Designing a minibinder against a halobacterial ABC transporter-related protein

This site on an ABC transporter-related protein from Halobacteria posed a mixed chemical problem: two strand edges needed backbone hydrogen bonds, while the surrounding side chains formed a hydrophobic surface bordered by charges. The starting minibinder laid its third strand between those edges and rested two helices alongside. All structures and outcomes here were computed, not measured.

Target: MGIVFQRFHLLEAFSARTNVALPLLEIGVSKRERRNRAATVLDRVGLGDRLEHKPGQLSGGEQQRVAIARALITEPPLVIADEPTGELDREAGSRVLDELKTVATDRAVVVASHDRQTLEAADRVIRLRDGQRYDVERAEVGAKPE

Starting binder: QSSSEEDDDELVVLFNGVLLTVSDVREFADAVQKFRDGDYESEEEIESTLLRLMKKLGGKSLVVVEFEQ

Co-folded model of the target and the binder:
């Protein structure tokens, strides 16, 4: 599964391209191939002109799109994100959510969030109540209206 | 009802007519909470659970689990 965290978890010493390629290094993909695949995925998230930027040279929204690209590089059937817009202003958060909606057109995407902007982007919402237990009378499950 | 309205055999109808049980909703929420807490022995366990339940929800979609606390 691909994982996206609220705080990005990018390695500050490495470029966007190198950060995105790391999952492929761990499974033994050649340097040339993993760098080419990282460039392709970064281009898909709108960062094709930022390949060699380090996290300190990227906005929070750009860093989260790097984290999305890193989550996608292994072509996972599921992406799960924990508060992916929690460190972002509204405009940057909107762009991250648009990217997650695009990802969701061809795989399962699950987001844990409490913010209204993220809830409005969802195809379905499952509301947790009383911590980890559901009470059916307090459970809410639904699609975002258009 | 012999136990309660929240029991596993109760059906929950989602938007677009997708049917889940109360047990399905609890299992989905539990898997997401375990992920958030890091309380799992393998990523495969979380992935397997969520993919199975996501298939019932239409597979390729964006599902948001809203937490309040």
């Amino acid at each position: 599964m691909g994982i996206v965290f609220q705080r990005f978890h990018l390695l500050e010493a490495f470029s966007a391209r190198t950060n995105v390629a790391l999952p492929l290094l761990e499974i033994g993909v050649s340097k040339r191939e993993r760098r080419n695949r990282a460039a392709t995925v970064l281009d898909r998230v709108g960062l094709g002109d930022r390949l060699e930027h380090k996290p300190g040279q990227l906005s929070g929204g750009e860093q989260q799109r790097v984290a999305i690209a890193r989550a996608l590089i292994t072509e996972p059937p599921l992406v799960i994100a924990d508060e992916p817009t929690g460190e972002l202003d509204r405009e940057a958060g909107s762009r991250v959510l648009d990217e997650l909606k695009t990802v969701a057109t061809d795989r399962a995407v699950v987001v844990a969030s409490h913010d209204r902007q993220t809830l409005e982007a969802a195809d379905r919402v499952i509301r947790l109540r009383d911590g980890q237990r559901y009470d059916v009378e307090r459970a809410e499950v639904g699609a975002k209206p258009e | 009802q012999s136990s309660s309205e929240e029991d596993d055999d109760e059906l929950v109808v989602l938007f677009n007519g997708v049917l889940l049980t109360v047990s399905d909703v609890r299992e989905f929420a539990d898997a997401v909470q375990k992920f958030r807490d890091g309380d799992y022995e393998s990523e495969e366990e979380i992935e397997s659970t969520l993919l199975r339940l996501m298939k019932k929800l239409g597979g390729k979609s964006l599902v948001v689990v809203e937490f309040e606390q």

Trial 1. F28I/K34R/I46T/E66F gave a large predicted loss against the start. The binder's Ile28 no longer reached target Val110, and its Thr46 let go of target Met1. Binder Phe66 touched more residues but gave up the salt bridge to target Arg127. Any of these losses could have contributed.

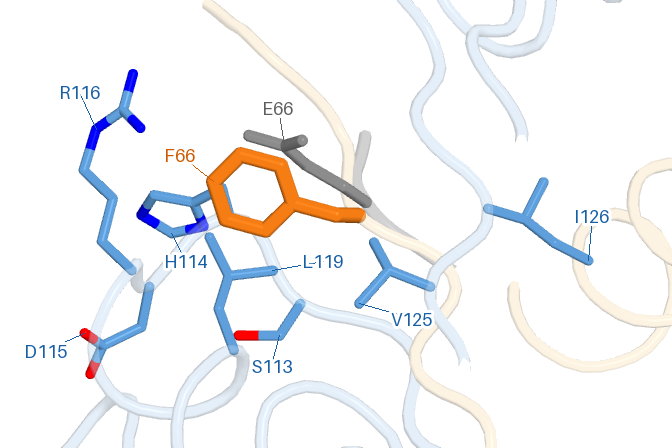
E66F near target His114, Arg116 and Leu119, with the old side chain gray, the new one orange and target residues blue. Here and below, any dashes link polar atoms that lie close in one sampled model; the discussion ignores those that don't recur across predictions.

Trial 2. E10D/Q33L/V65F was predicted to be tolerated, without a gain, and was not kept. Binder Leu33 settled against target Leu128, and binder Phe65 reached target Val110 and Ile126. The binder's Val63 meanwhile lost its contact with that isoleucine, so packing may simply have been redistributed.

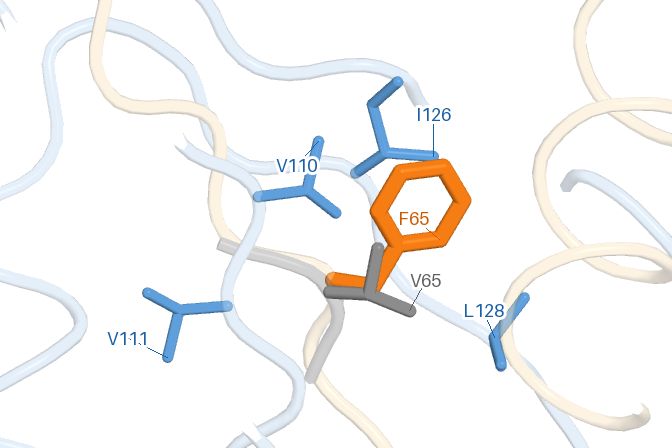
V65F beside target Val110, Ile126 and Leu128.

Trial 3. With F15L/F35I/E68R, predicted affinity was lower, and the start remained the parent sequence. Without its aromatic ring, binder position 35 traded target Ile3 for Met1, perhaps covering that hydrophobic patch less well. New contacts from the binder's Leu15 and Arg68 did not rescue the combination.

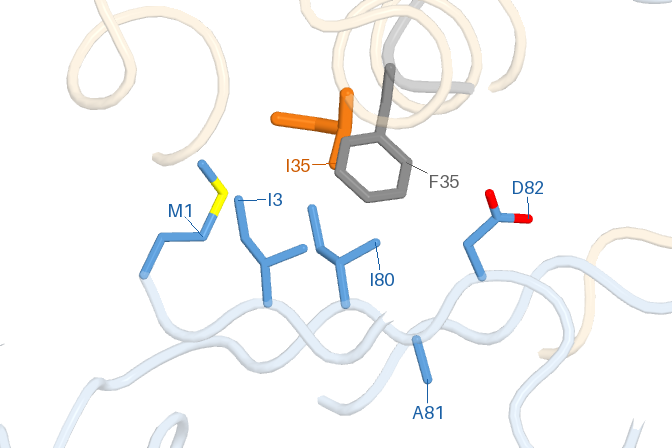
F35I among target Met1, Ile3 and Ile80.

Trial 4. F15S/S61T/V64A/F67V was computed to be favorable and became the parent sequence. Binder Thr61 gained a hydrogen bond to target Asp123. Binder Ala64 shed contacts with target Thr118 and Ala122 but kept its backbone pairing, and the binder's Ser15 and Val67 also touched less than their predecessors. Less bulk may have let the strand sit more comfortably, although no swap was tested alone.

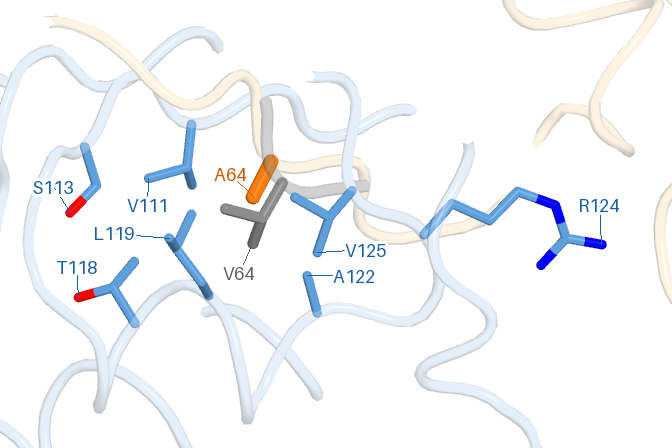
V64A facing target Thr118, Leu119 and Ala122.

Trial 5. E10Y/S15D/F28R was predicted to be severely damaging, and the binder could not be placed reliably. Its Phe28 had covered target Val110 and Ile126, where a charged arginine would be costly to bury. That explanation remained an inference, with no dependable new contacts to check.

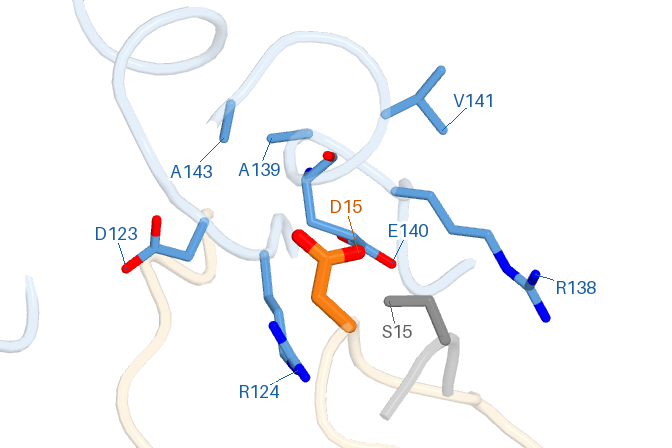
S15D laid onto the parent's pose, near target Arg124, Arg138 and Glu140.

Trial 6. L14F/V25A/L62M brought a predicted gain and was carried forward as the new parent sequence. Binder Met62 kept the leucine's contacts and added target Leu100 and Val111, suggesting that a flexible, unbranched chain reached further into this pocket. Binder Phe14 still lay against target Arg124, to which binder Thr61 gained a hydrogen bond, while binder Ala25 lost target Tyr134. The credit belonged to the set.

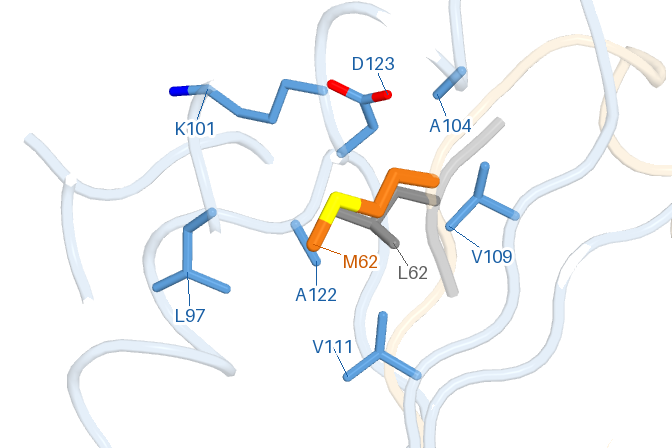
L62M among target Lys101, Val109, Val111 and Ala122.

Trial 7. E5S/V12L/N16D left predicted affinity about the same and was not adopted. Binder Leu12 reached target Tyr134 and Val136, and binder Asp16 formed a salt bridge with target Arg124. That arginine lost its hydrogen bond to binder Thr61, possibly cancelling the benefit.

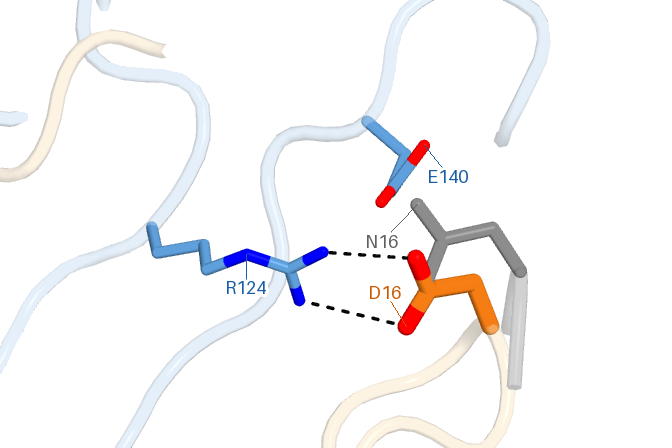
N16D near target Arg124 and Glu140.

Trial 8. For K60E/A64I/V65A, the predicted effect was strongly negative. Binder Ile64 touched more of the target, including Val111 and Val125, but the binder's Thr61 and Met62 lost backbone bonds to target Ala104 and Asp123, respectively. The extra bulk may have pried the strand out of place. Binder Glu60 also put a negative charge beside target Asp106, a second possible cause.

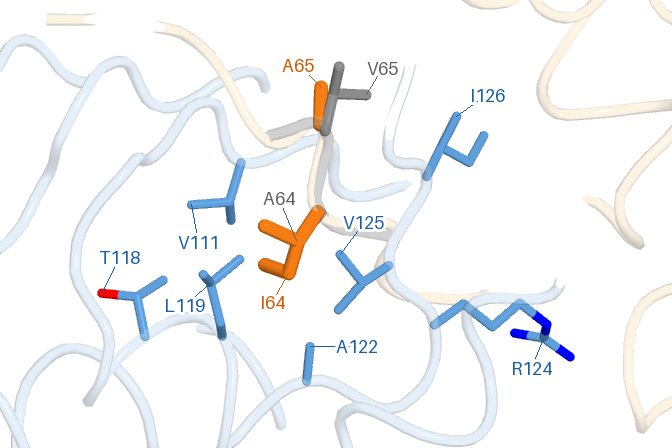
A64I/V65A with target Val111, Leu119 and Val125.

Trial 9. S2F/K60L/V63I was computed to be highly unfavorable. Binder Leu60 lost target Thr105 and offered no positive charge to target Asp106. Binder Ile63 lost its packing with target Ile126, and binder Thr61 gave up hydrogen bonds to target Ala104 and Asp123. Since the binder's Phe2 made no lasting contact, disruption around the strand's entrance seemed the likelier cause.

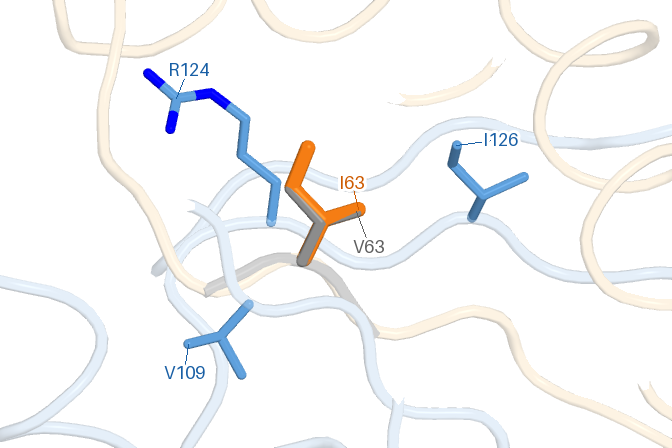
V63I beside target Val109, Arg124 and Ile126.

Trial 10. M62I/A64V/V67L lowered predicted affinity. The binder's branched Ile62 no longer reached target Leu100 or Lys101. Binder Val64 added contacts, but the backbone bond from binder Thr61 to target Ala104 disappeared again. Binder Glu68 also came close to target Asp130, a potentially repulsive pairing.

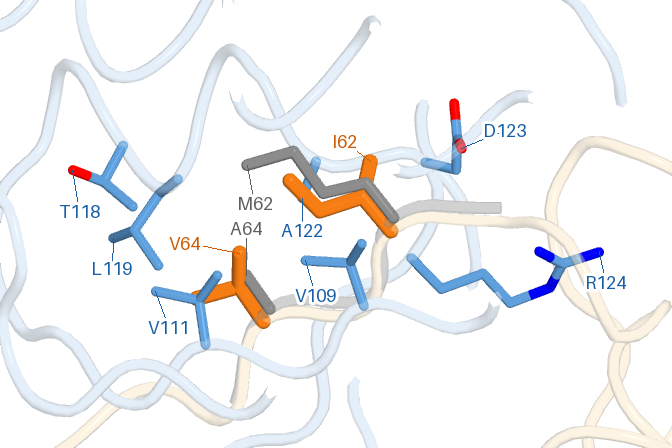
M62I/A64V among target Val109, Val111, Leu119 and Ala122.

Trial 11. F14L/M62L/V67F, which restored three starting residues, produced a predicted loss. Binder Leu14 only grazed target Arg124, and binder Leu62 fell short of target Leu100, although binder Phe67 regained target Glu83. This fitted the idea that methionine's reach mattered, without isolating it.

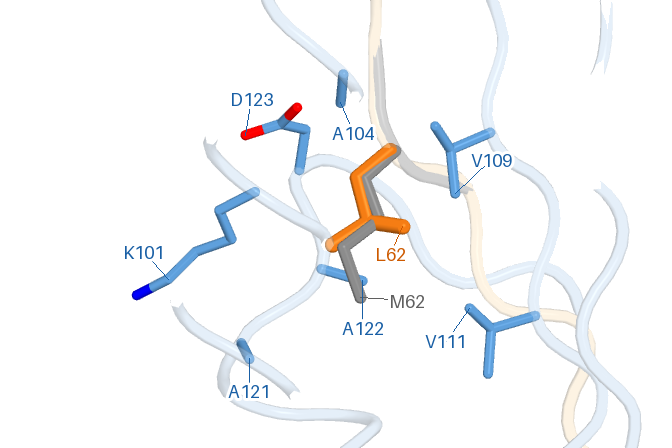
M62L near target Lys101, Val109 and Val111.

Trial 12. E47T/V63L/E66V was computed to be unfavorable. Binder Thr47 lost both the hydrogen bond to the backbone of target Met1 and the contact with target Leu78, and binder Val66 could not form a salt bridge with target Arg127. Binder Leu63 added target Val125, but removing the two glutamates plausibly mattered more.

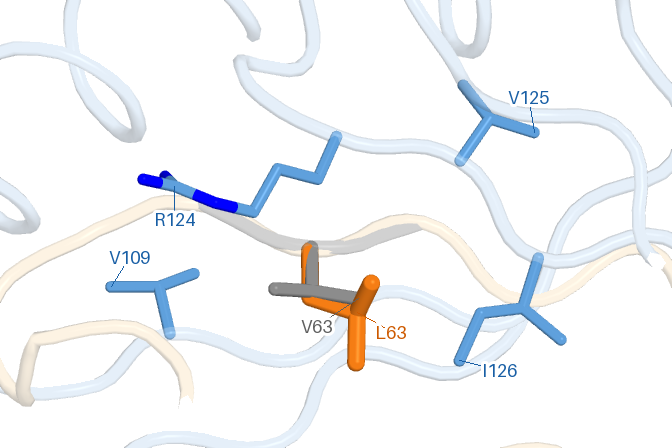
V63L against target Arg124, Val125 and Ile126.

Trial 13. A29K/E47R/L51Y/Q69V had a negative predicted effect. The binder's Arg47 and Tyr51 both lost touch with target Leu78, and hydrogen bonds to target Met1 and His114 vanished with the binder's Glu47 and Gln69. The larger residues apparently fitted this helix face less well.

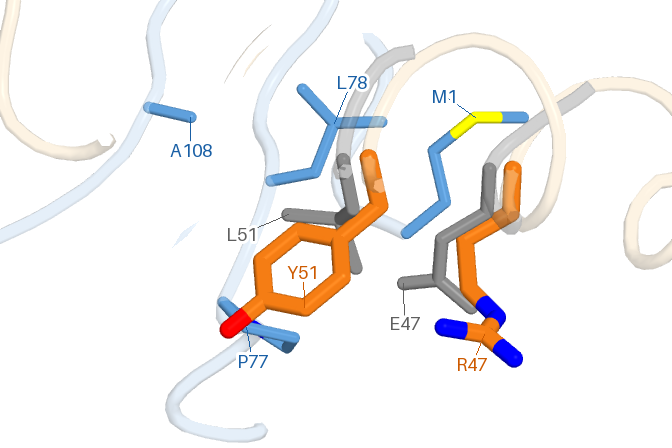
E47R/L51Y near target Met1, Pro77 and Leu78.

Trial 14. L50D/M54F/L57M/Q69K led to a large predicted loss, with no trustworthy arrangement of the complex. In the parent sequence, Leu50 had covered target Leu78, and Met54 had lain against target Ala108 and Val110. Burying an aspartate or forcing in a rigid ring could each have spoiled that packing, but neither could be confirmed.

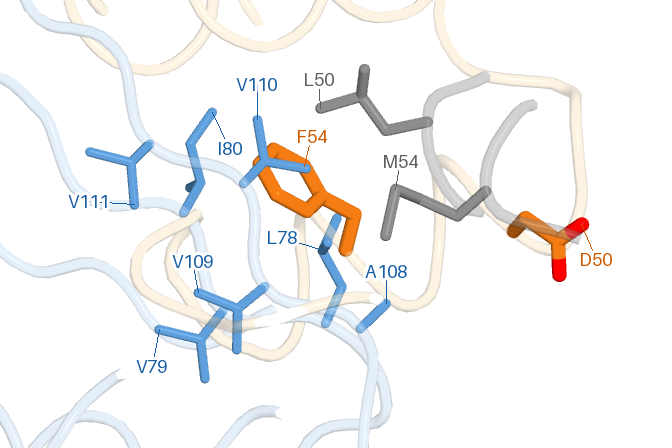
M54F/L50D laid onto the parent's pose, beside target Leu78, Ala108 and Val110.

Trial 15. With V18K/L57K/A64L, predicted affinity was far lower, and the binder shifted on the target. Its Leu64 contacted the same residues that isoleucine had, and its Thr61 again lost the bond to target Ala104, consistent with crowding. Binder Lys57 also stopped packing against target Arg124 and brought a like charge near it, so the blame could not be assigned to one swap.

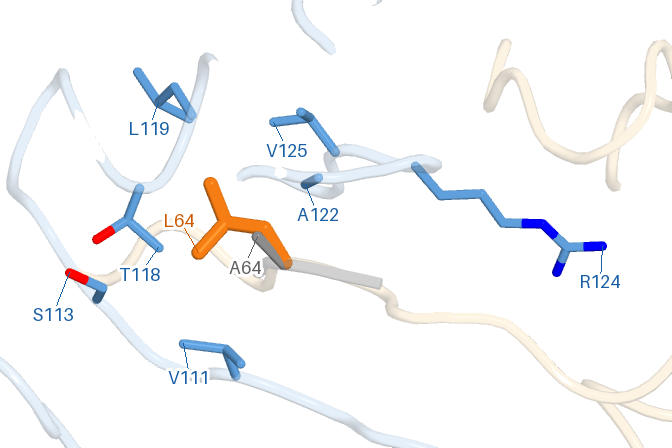
A64L among target Val111, Thr118, Leu119 and Ala122.

Trial 16. E47D/L50I/L51Q was predicted to be damaging. The binder's shorter Asp47 kept the hydrogen bond to target Met1 but no longer reached target Leu78. Binder Ile50 and Gln51 retained their contacts, though the glutamine set a polar group against a hydrophobic patch. Further away, binder Thr61 lost its bond to target Ala104, which the local contacts did not explain.

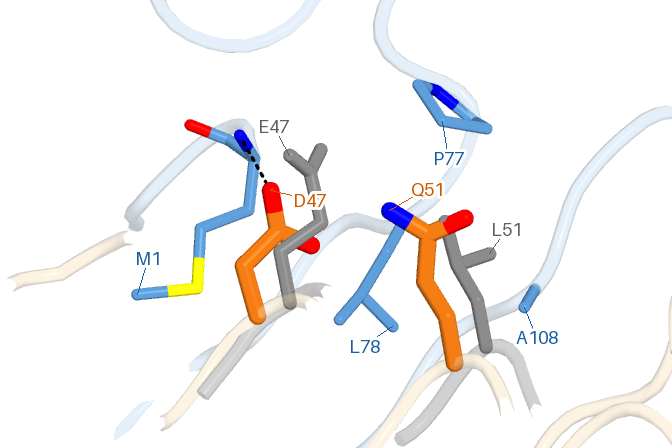
E47D/L51Q beside target Met1, Pro77 and Leu78.

The best design came from trial 6 and carried L14F/F15S/V25A/S61T/L62M/V64A/F67V. Its interface was confidently modelled, and its predicted affinity was far higher than that of the start.

Final binder: QSSSEEDDDELVVFSNGVLLTVSDAREFADAVQKFRDGDYESEEEIESTLLRLMKKLGGKTMVAVEVEQ

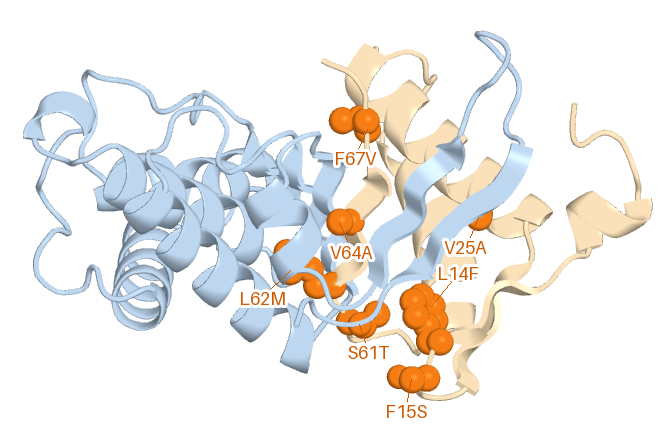
The final complex, with the target pale blue, the binder pale orange and side chains that differ from the start as orange spheres.

The predictions favored a binder whose residues 61 to 67 paired their backbone with both target strand edges. Because swaps always came in groups, the side-chain preferences were inferences: threonine at 61 to hydrogen bond with target Asp123, flexible methionine at 62 to reach target Leu100, valine at 63, a small alanine at 64 and a compact valine at 67. Position 65 appeared to have room for a ring. The favored flanking charges were binder Lys60 near target Asp106 and binder Glu66 opposite target Arg127.

On the binder's helices, the predictions favored keeping hydrophobic Phe28, Phe35, Leu50, Leu51 and Met54, along with Glu47, which was long enough both to bond to target Met1 and to lie against target Leu78. They disfavored new charges on these hydrophobic faces, bulk at position 64, and extra side-chain contacts gained at the expense of backbone bonds at the strand's entrance.